User: The target is a bacterial putative 3-methyladenine DNA glycosylase.

Target sequence: MAKPADGFVLGQEFFDRDTVTIARELLGKVLVREIDGTRLWGRLVEVEAYLGPDDLAAHSRGGRRTPRTEVMFGAPGHAYVYFTYGMHWCLNFVTREEGVPQAVLVRALEPGPGVGRCGGPGLVTRALSIDRALNGVRLQPPDLYVIDDGAPRQRVFVTPRIGVQGTGRWEKRHLRFCVDSPYLSRRLKKA

Starting nanobody, with both chains numbered sequentially: QVQLQESGGGLVMTGGSLRLSCAVSGRTFSIIFVAWFRQAPGKEREFVSGMVWKDGKTYSADSVKDRFTISRDKTKNTVYLQMNSLKPEDTAVYYCAAIPPGKDADVEDADDYDYWGQGTQVTVSS

Here is the predicted structure of the unmutated complex.
Amino acid sequence: MAKPADGFVLGQEFFDRDTVTIARELLGKVLVREIDGTRLWGRLVEVEAYLGPDDLAAHSRGGRRTPRTEVMFGAPGHAYVYFTYGMHWCLNFVTREEGVPQAVLVRALEPGPGVGRCGGPGLVTRALSIDRALNGVRLQPPDLYVIDDGAPRQRVFVTPRIGVQGTGRWEKRHLRFCVDSPYLSRRLKKA
Amino acid sequence: QVQLQESGGGLVMTGGSLRLSCAVSGRTFSIIFVAWFRQAPGKEREFVSGMVWKDGKTYSADSVKDRFTISRDKTKNTVYLQMNSLKPEDTAVYYCAAIPPGKDADVEDADDYDYWGQGTQVTVSS
Repeated sequence: MAKPADGFVLGQEFFDRDTVTIARELLGKVLVREIDGTRLWGRLVEVEAYLGPDDLAAHSRGGRRTPRTEVMFGAPGHAYVYFTYGMHWCLNFVTREEGVPQAVLVRALEPGPGVGRCGGPGLVTRALSIDRALNGVRLQPPDLYVIDDGAPRQRVFVTPRIGVQGTGRWEKRHLRFCVDSPYLSRRLKKA
Repeated sequence: QVQLQESGGGLVMTGGSLRLSCAVSGRTFSIIFVAWFRQAPGKEREFVSGMVWKDGKTYSADSVKDRFTISRDKTKNTVYLQMNSLKPEDTAVYYCAAIPPGKDADVEDADDYDYWGQGTQVTVSS
């Protein structure tokens, strides 16, 4: 059975860069969740960039800094995890330097062996057992981290984000990044 | 366009029960999630329990999920919070709040709620 046994863990320095660049480069990397020595993992196929404070779709819009969004203003390479009215958790990776509240939302994975469906942000967190306990954790072994296992890069497709209506011009910004995969939460439109 | 009015607060002894009501009026199709928050003296508002308006699925804070139950009377557009096994630390002003449709929200973040009631006091005495 093949597993992502070897790879380079993406450290804080990977996440301390331009958020759009990070989002593109995350595609094809492997998200790992380790619970009591058991590894659950999936390959990132769909992510979205949130570019607060100017981004009206971001939780940090307008510089909004609450106890819940505080993690977004902190050091890069940390998880921001929240529960939405869709009745699921959402996982975000905090990006940019401390004080700049930007993040990448994980929307879909190609599931690893034994991992359930991951074609939506709530499916990802359910399949990898991600909840409140991981909010604010540093993205590093053992609990939750991203690895580069050397998989070949795929073509990146860029579209508007999903579910951000009512945000003015931000509604139409192309900040959803994905590869052509059957595991996407929403299919790519044909050219 | 949505108005929320809480009622049912009061003084109760430790171990007792209260049921709070939140009357929802106005353009009720303009809400997708309704929740109770509470604020103890000197503290921030904190999420207590919430419900998806359309299908009634619920989510509660860990500190209350075994003792408090949110429910709804759809015919009266009234949301309830049944509070059992009350403790002195449950003393607070309780607020009803709602989220309109639109962009994603953290249901535990009070700043993601557009509509608020004026609050009802709950006091739990020893």

Reply: Every structure and binding effect here is a computed prediction, not a measurement.

User: What does I32L do in the nanobody's CDR1?

Reply: I32 rests against target Y85. With leucine, predicted binding is much weaker, so the starting design remains the parent. No reliable pose emerges, but since the two residues match in size, isoleucine's branching may matter.

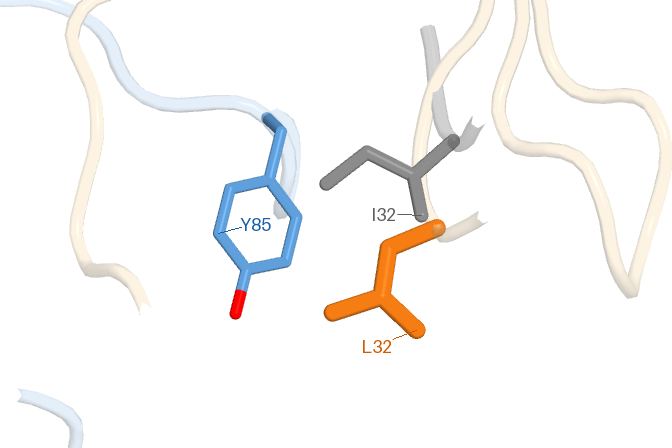
I32L beside target Y85, with the old side chain gray, the new one orange and target residues blue. Dashes in these pictures mark polar contacts in a single prediction; the text counts only contacts that most of the models share.

User: And G102L, in CDR3?

Reply: The glycine's backbone hydrogen-bonds to target Y85. The mutation brings a large predicted loss and is dropped. The binder cannot be placed confidently; perhaps the loop needs glycine's flexibility or small size.

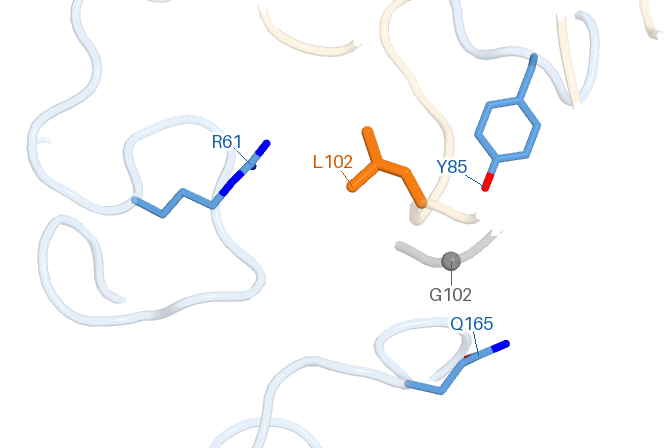
G102L laid onto the parent's pose, with target R61, Y85 and Q165.

User: What about D104S/A105I?

Reply: In CDR3, D104 hydrogen-bonds to target Y82 and T84, while A105 touches Y85 and bonds to T84 through its backbone. Predicted binding is weaker, and the parent stays. Both new residues make backbone bonds to target H59, but the aspartate's bonds vanish, as do links from binder I99 and K103 to Y85. Either mutation could be responsible.

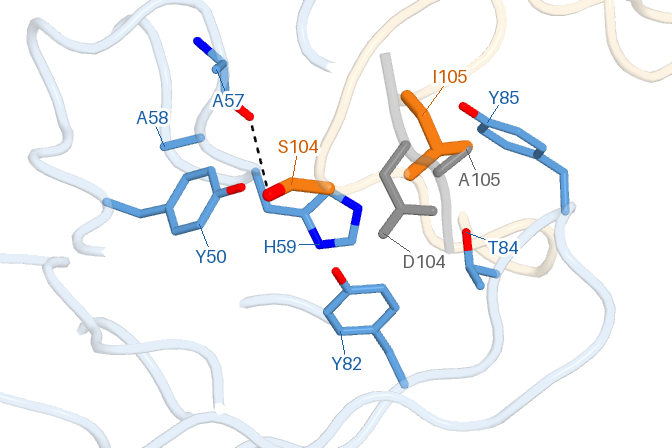
D104S/A105I with target H59, Y82, T84 and Y85.

User: How does Y59I/I99L fare?

Reply: Y59 in CDR2 lies against target F83 and hydrogen-bonds to R132; I99 in CDR3 contacts target Y85. The pair is predicted to be damaging and is discarded. Its pose is uncertain. Isoleucine lacks tyrosine's ring and hydroxyl, a plausible cost, though I99L may contribute.

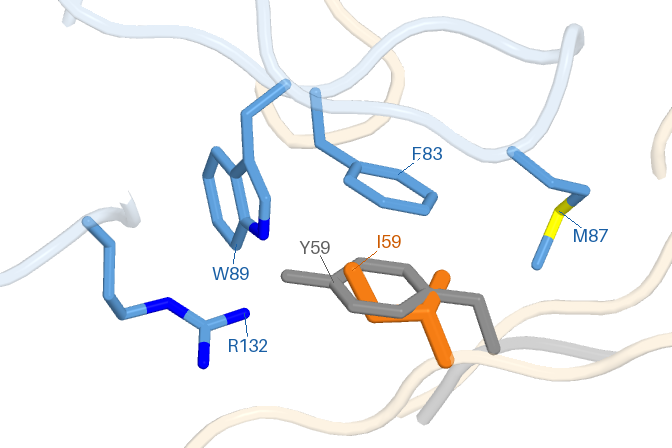
Y59I with target F83, M87, W89 and R132.

User: What happens with V107P/E108D?

Reply: In CDR3, V107 pairs backbone to backbone with target F83 and nestles against F83, T84 and Y85. Its neighbour E108 forms salt bridges with target R68 and R132. This variant is expected to be a far weaker binder and is set aside. There is no dependable pose, but proline cannot donate a backbone hydrogen bond and aspartate has a shorter reach, either of which might hurt.

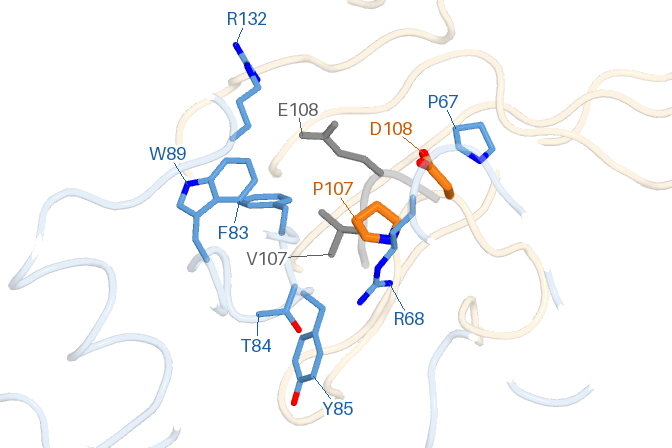
V107P/E108D with target R68, F83, T84, Y85 and R132.

User: And D109G?

Reply: This CDR3 aspartate forms a salt bridge with target R64, hydrogen-bonds to T66 and touches R68. The result is a predicted loss, leaving the parent unchanged. Glycine only grazes R68, so it probably gives up a useful hold on this positively charged target loop.

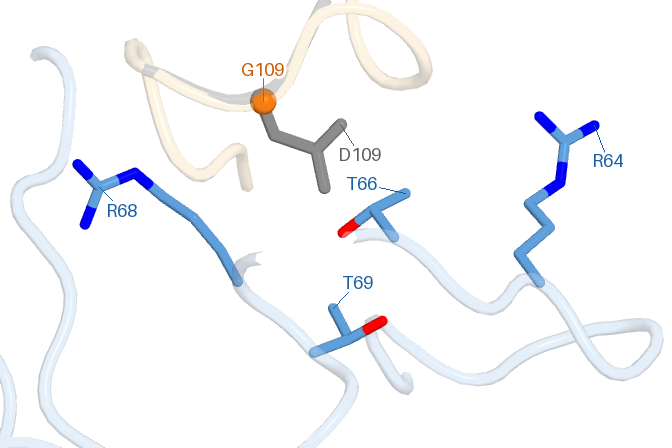
D109G with target R64, T66 and R68.

User: What does E108L/D111Q do?

Reply: E108 pairs with target R68 and R132, and D111, also in CDR3, leans on target T66. Binding is predicted to weaken, so neither is kept. L108 contacts target R68 and F83, while Q111 retains T66 and adds a backbone bond to R64. The missing salt bridges may outweigh these additions, though contacts also change elsewhere.

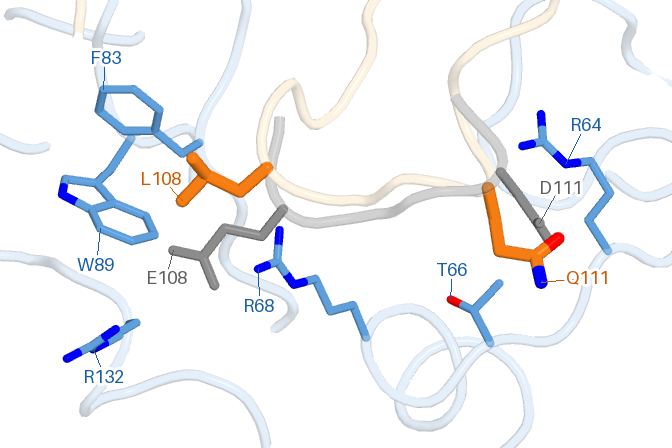
E108L/D111Q with target R64, T66, R68, F83 and R132.

User: How about A105S/D106I?

Reply: A105 engages target T84 and Y85; adjacent D106 forms a salt bridge with target R68 and sits against Y82. A large predicted loss rules the pair out. With no trustworthy pose, removing the charge and making position 105 polar are both possible causes.

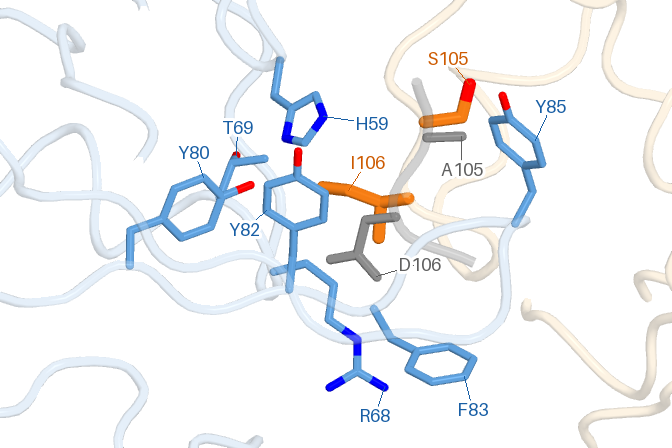
A105S/D106I with target R68, Y80, Y82 and Y85.

User: What comes of D111Y?

Reply: D111 rests on target T66. Predicted binding is stronger, and this becomes the parent. Y111 keeps that contact and adds a backbone bond to target R64, although binder D109 loses its salt bridge to R64 and binder E108 its packing against R68. Q111 made the same backbone bond in a losing pair, so the benefit could lie in that bond, the ring's broader surface, or both.

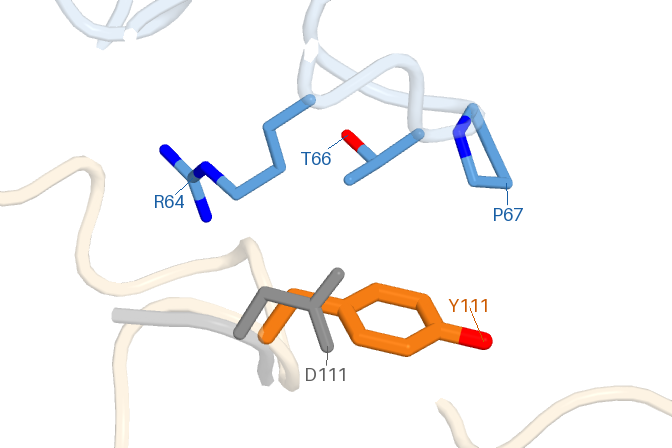
D111Y with target R64, T66 and P67.

User: And A105P/V107P on that parent?

Reply: A105 and V107 make backbone bonds to target T84 and F83 respectively, and both touch Y85. The prolines are predicted to be severely damaging and are rejected. Both bonds disappear, the pose shifts, and binder I32, F33 and V52 lose their packing on target Y85 or M87. Proline's constrained backbone probably cannot pair with this target strand.

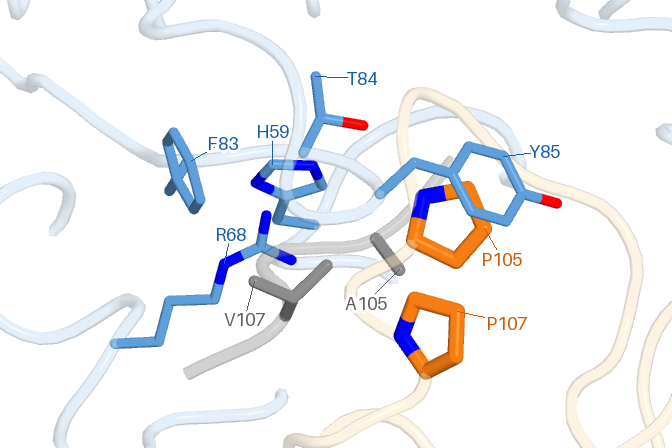
A105P/V107P with target R68, F83, T84 and Y85.

User: What about G102P?

Reply: In the current parent, G102 only brushes target Y85 and Q165. Proline gives weaker predicted binding and is not retained. It skims those residues and target T167, so contacts explain little. Together with G102L, this suggests the loop's shape depends on glycine.

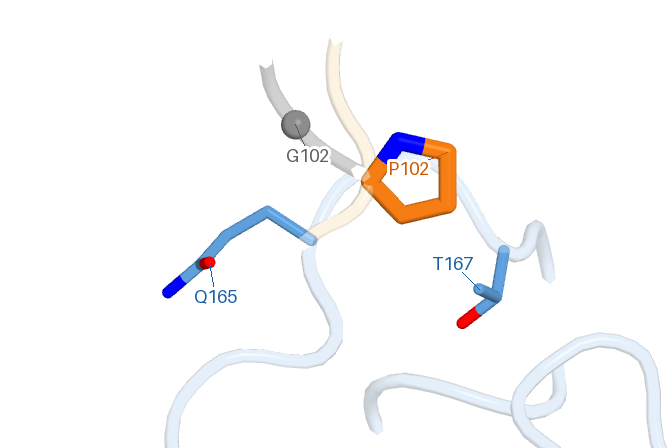
G102P with target Q165 and T167.

User: How does K57R fare?

Reply: K57 in CDR2 lies against target M87. Arginine is predicted to be advantageous and joins D111Y in the parent. It touches the same methionine, so the contacts leave the gain unexplained; its flat tip might fit more snugly.

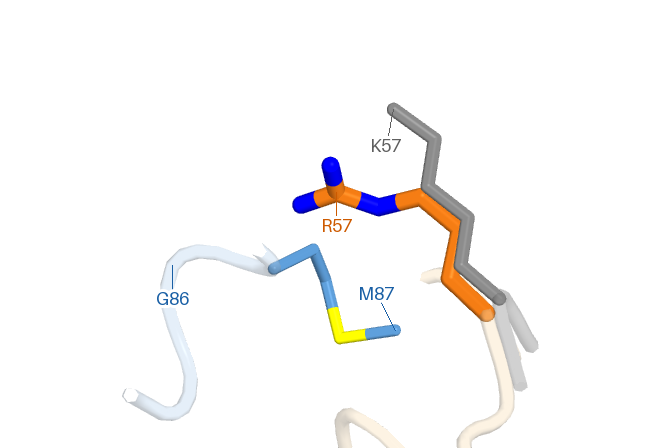
K57R with target G86 and M87.

User: What does A105Q do?

Reply: A105 still has its backbone bond to target T84 and its contact with Y85. The variant is expected to be a weaker binder, so alanine stays. Glutamine makes only glancing contacts with target H59 and Y82 through Y85, and binder I99 and K103 lose interactions with Y85. The longer side chain probably crowds the loop away from the target.

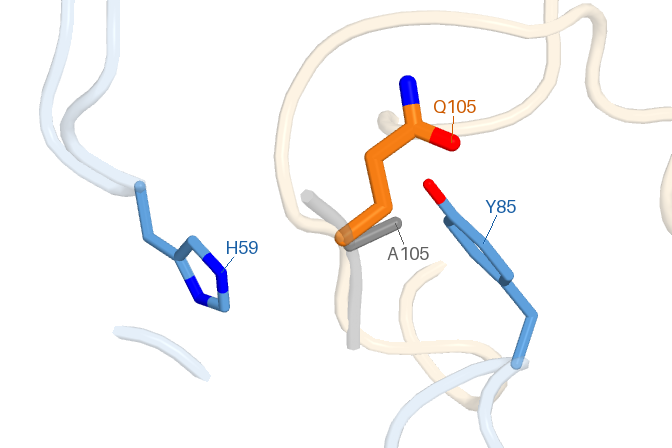
A105Q with target H59 and Y85.

User: And A105S/D109Q?

Reply: A105 holds target T84 and Y85, while D109 contacts target T66 and R68 and, in this parent, again bridges to R64. Predicted binding is much weaker, and the parent stands. No convincing pose forms. Losing the negative charge may hurt, but both trials containing A105S fare very poorly, so serine is also suspect.

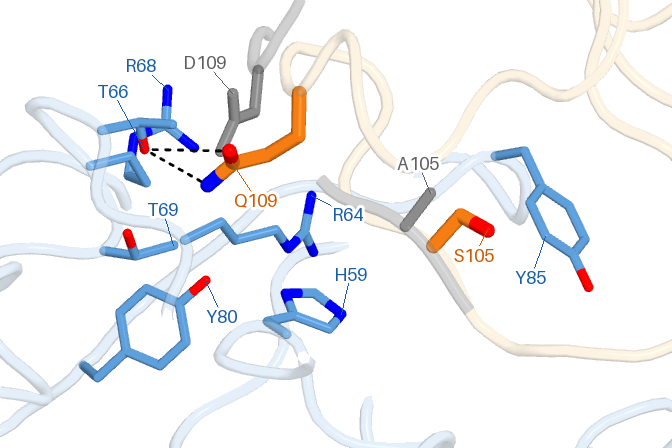
A105S/D109Q with target R64, T66, R68 and Y85.

User: What happens with F33W/D104N?

Reply: F33 in CDR1 touches target Y85, and D104 hydrogen-bonds to target Y82 and T84. The pair yields a predicted gain, and both are kept. W33 spans target Y85 and M87; N104 keeps the Y82 bond, loses the one to T84 and adds a backbone bond to target H59. The larger ring or the neutral amide could be helping, but neither is tested alone.

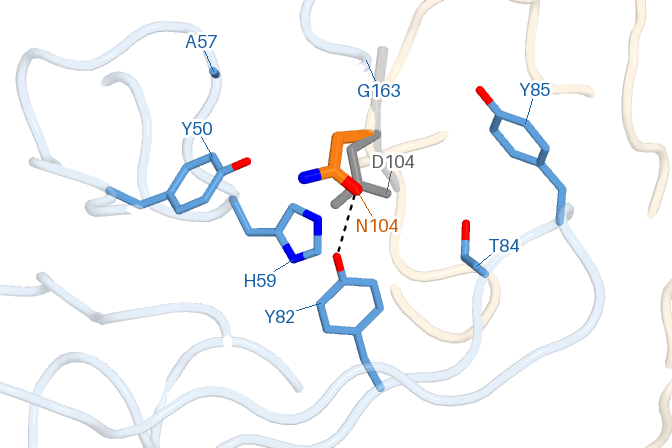
D104N with target H59, Y82 and T84.

User: Which design comes out best overall?

Reply: F33W/K57R/D104N/D111Y, whose predicted binding is much stronger than the starting design's.

Its sequence: QVQLQESGGGLVMTGGSLRLSCAVSGRTFSIIWVAWFRQAPGKEREFVSGMVWKDGRTYSADSVKDRFTISRDKTKNTVYLQMNSLKPEDTAVYYCAAIPPGKNADVEDAYDYDYWGQGTQVTVSS

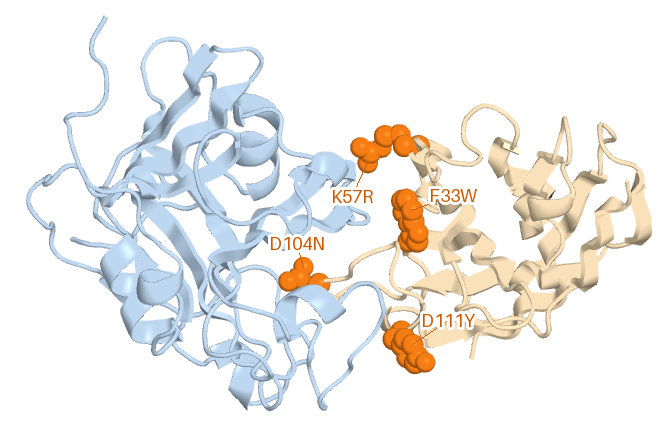
The final complex, with the target pale blue, the binder pale orange and the mutated side chains as orange spheres.

User: What does this target want from a binder?

Reply: The predictions favor a CDR3 lying closely along target F83, T84 and Y85, with small A105 and hydrophobic V107 supplying backbone bonds. Binder I32, W33 and I99 gather around target Y85, while binder V52, R57 and W33 cover target M87. Aromatic side chains suit binder positions 59 and 111, and a hydrogen-bonding amide fits at 104.

They also favor acidic residues at binder positions 106, 108, 109 and 112, facing target R61, R64, R68 and R132. Avoid leucine at binder position 32, replacing G102, enlarging A105 or stripping D109 of its side chain. Prolines at 105 and 107 and hydrophobic replacements at 106 and 108 look unfavorable too, though that evidence comes only from paired mutations.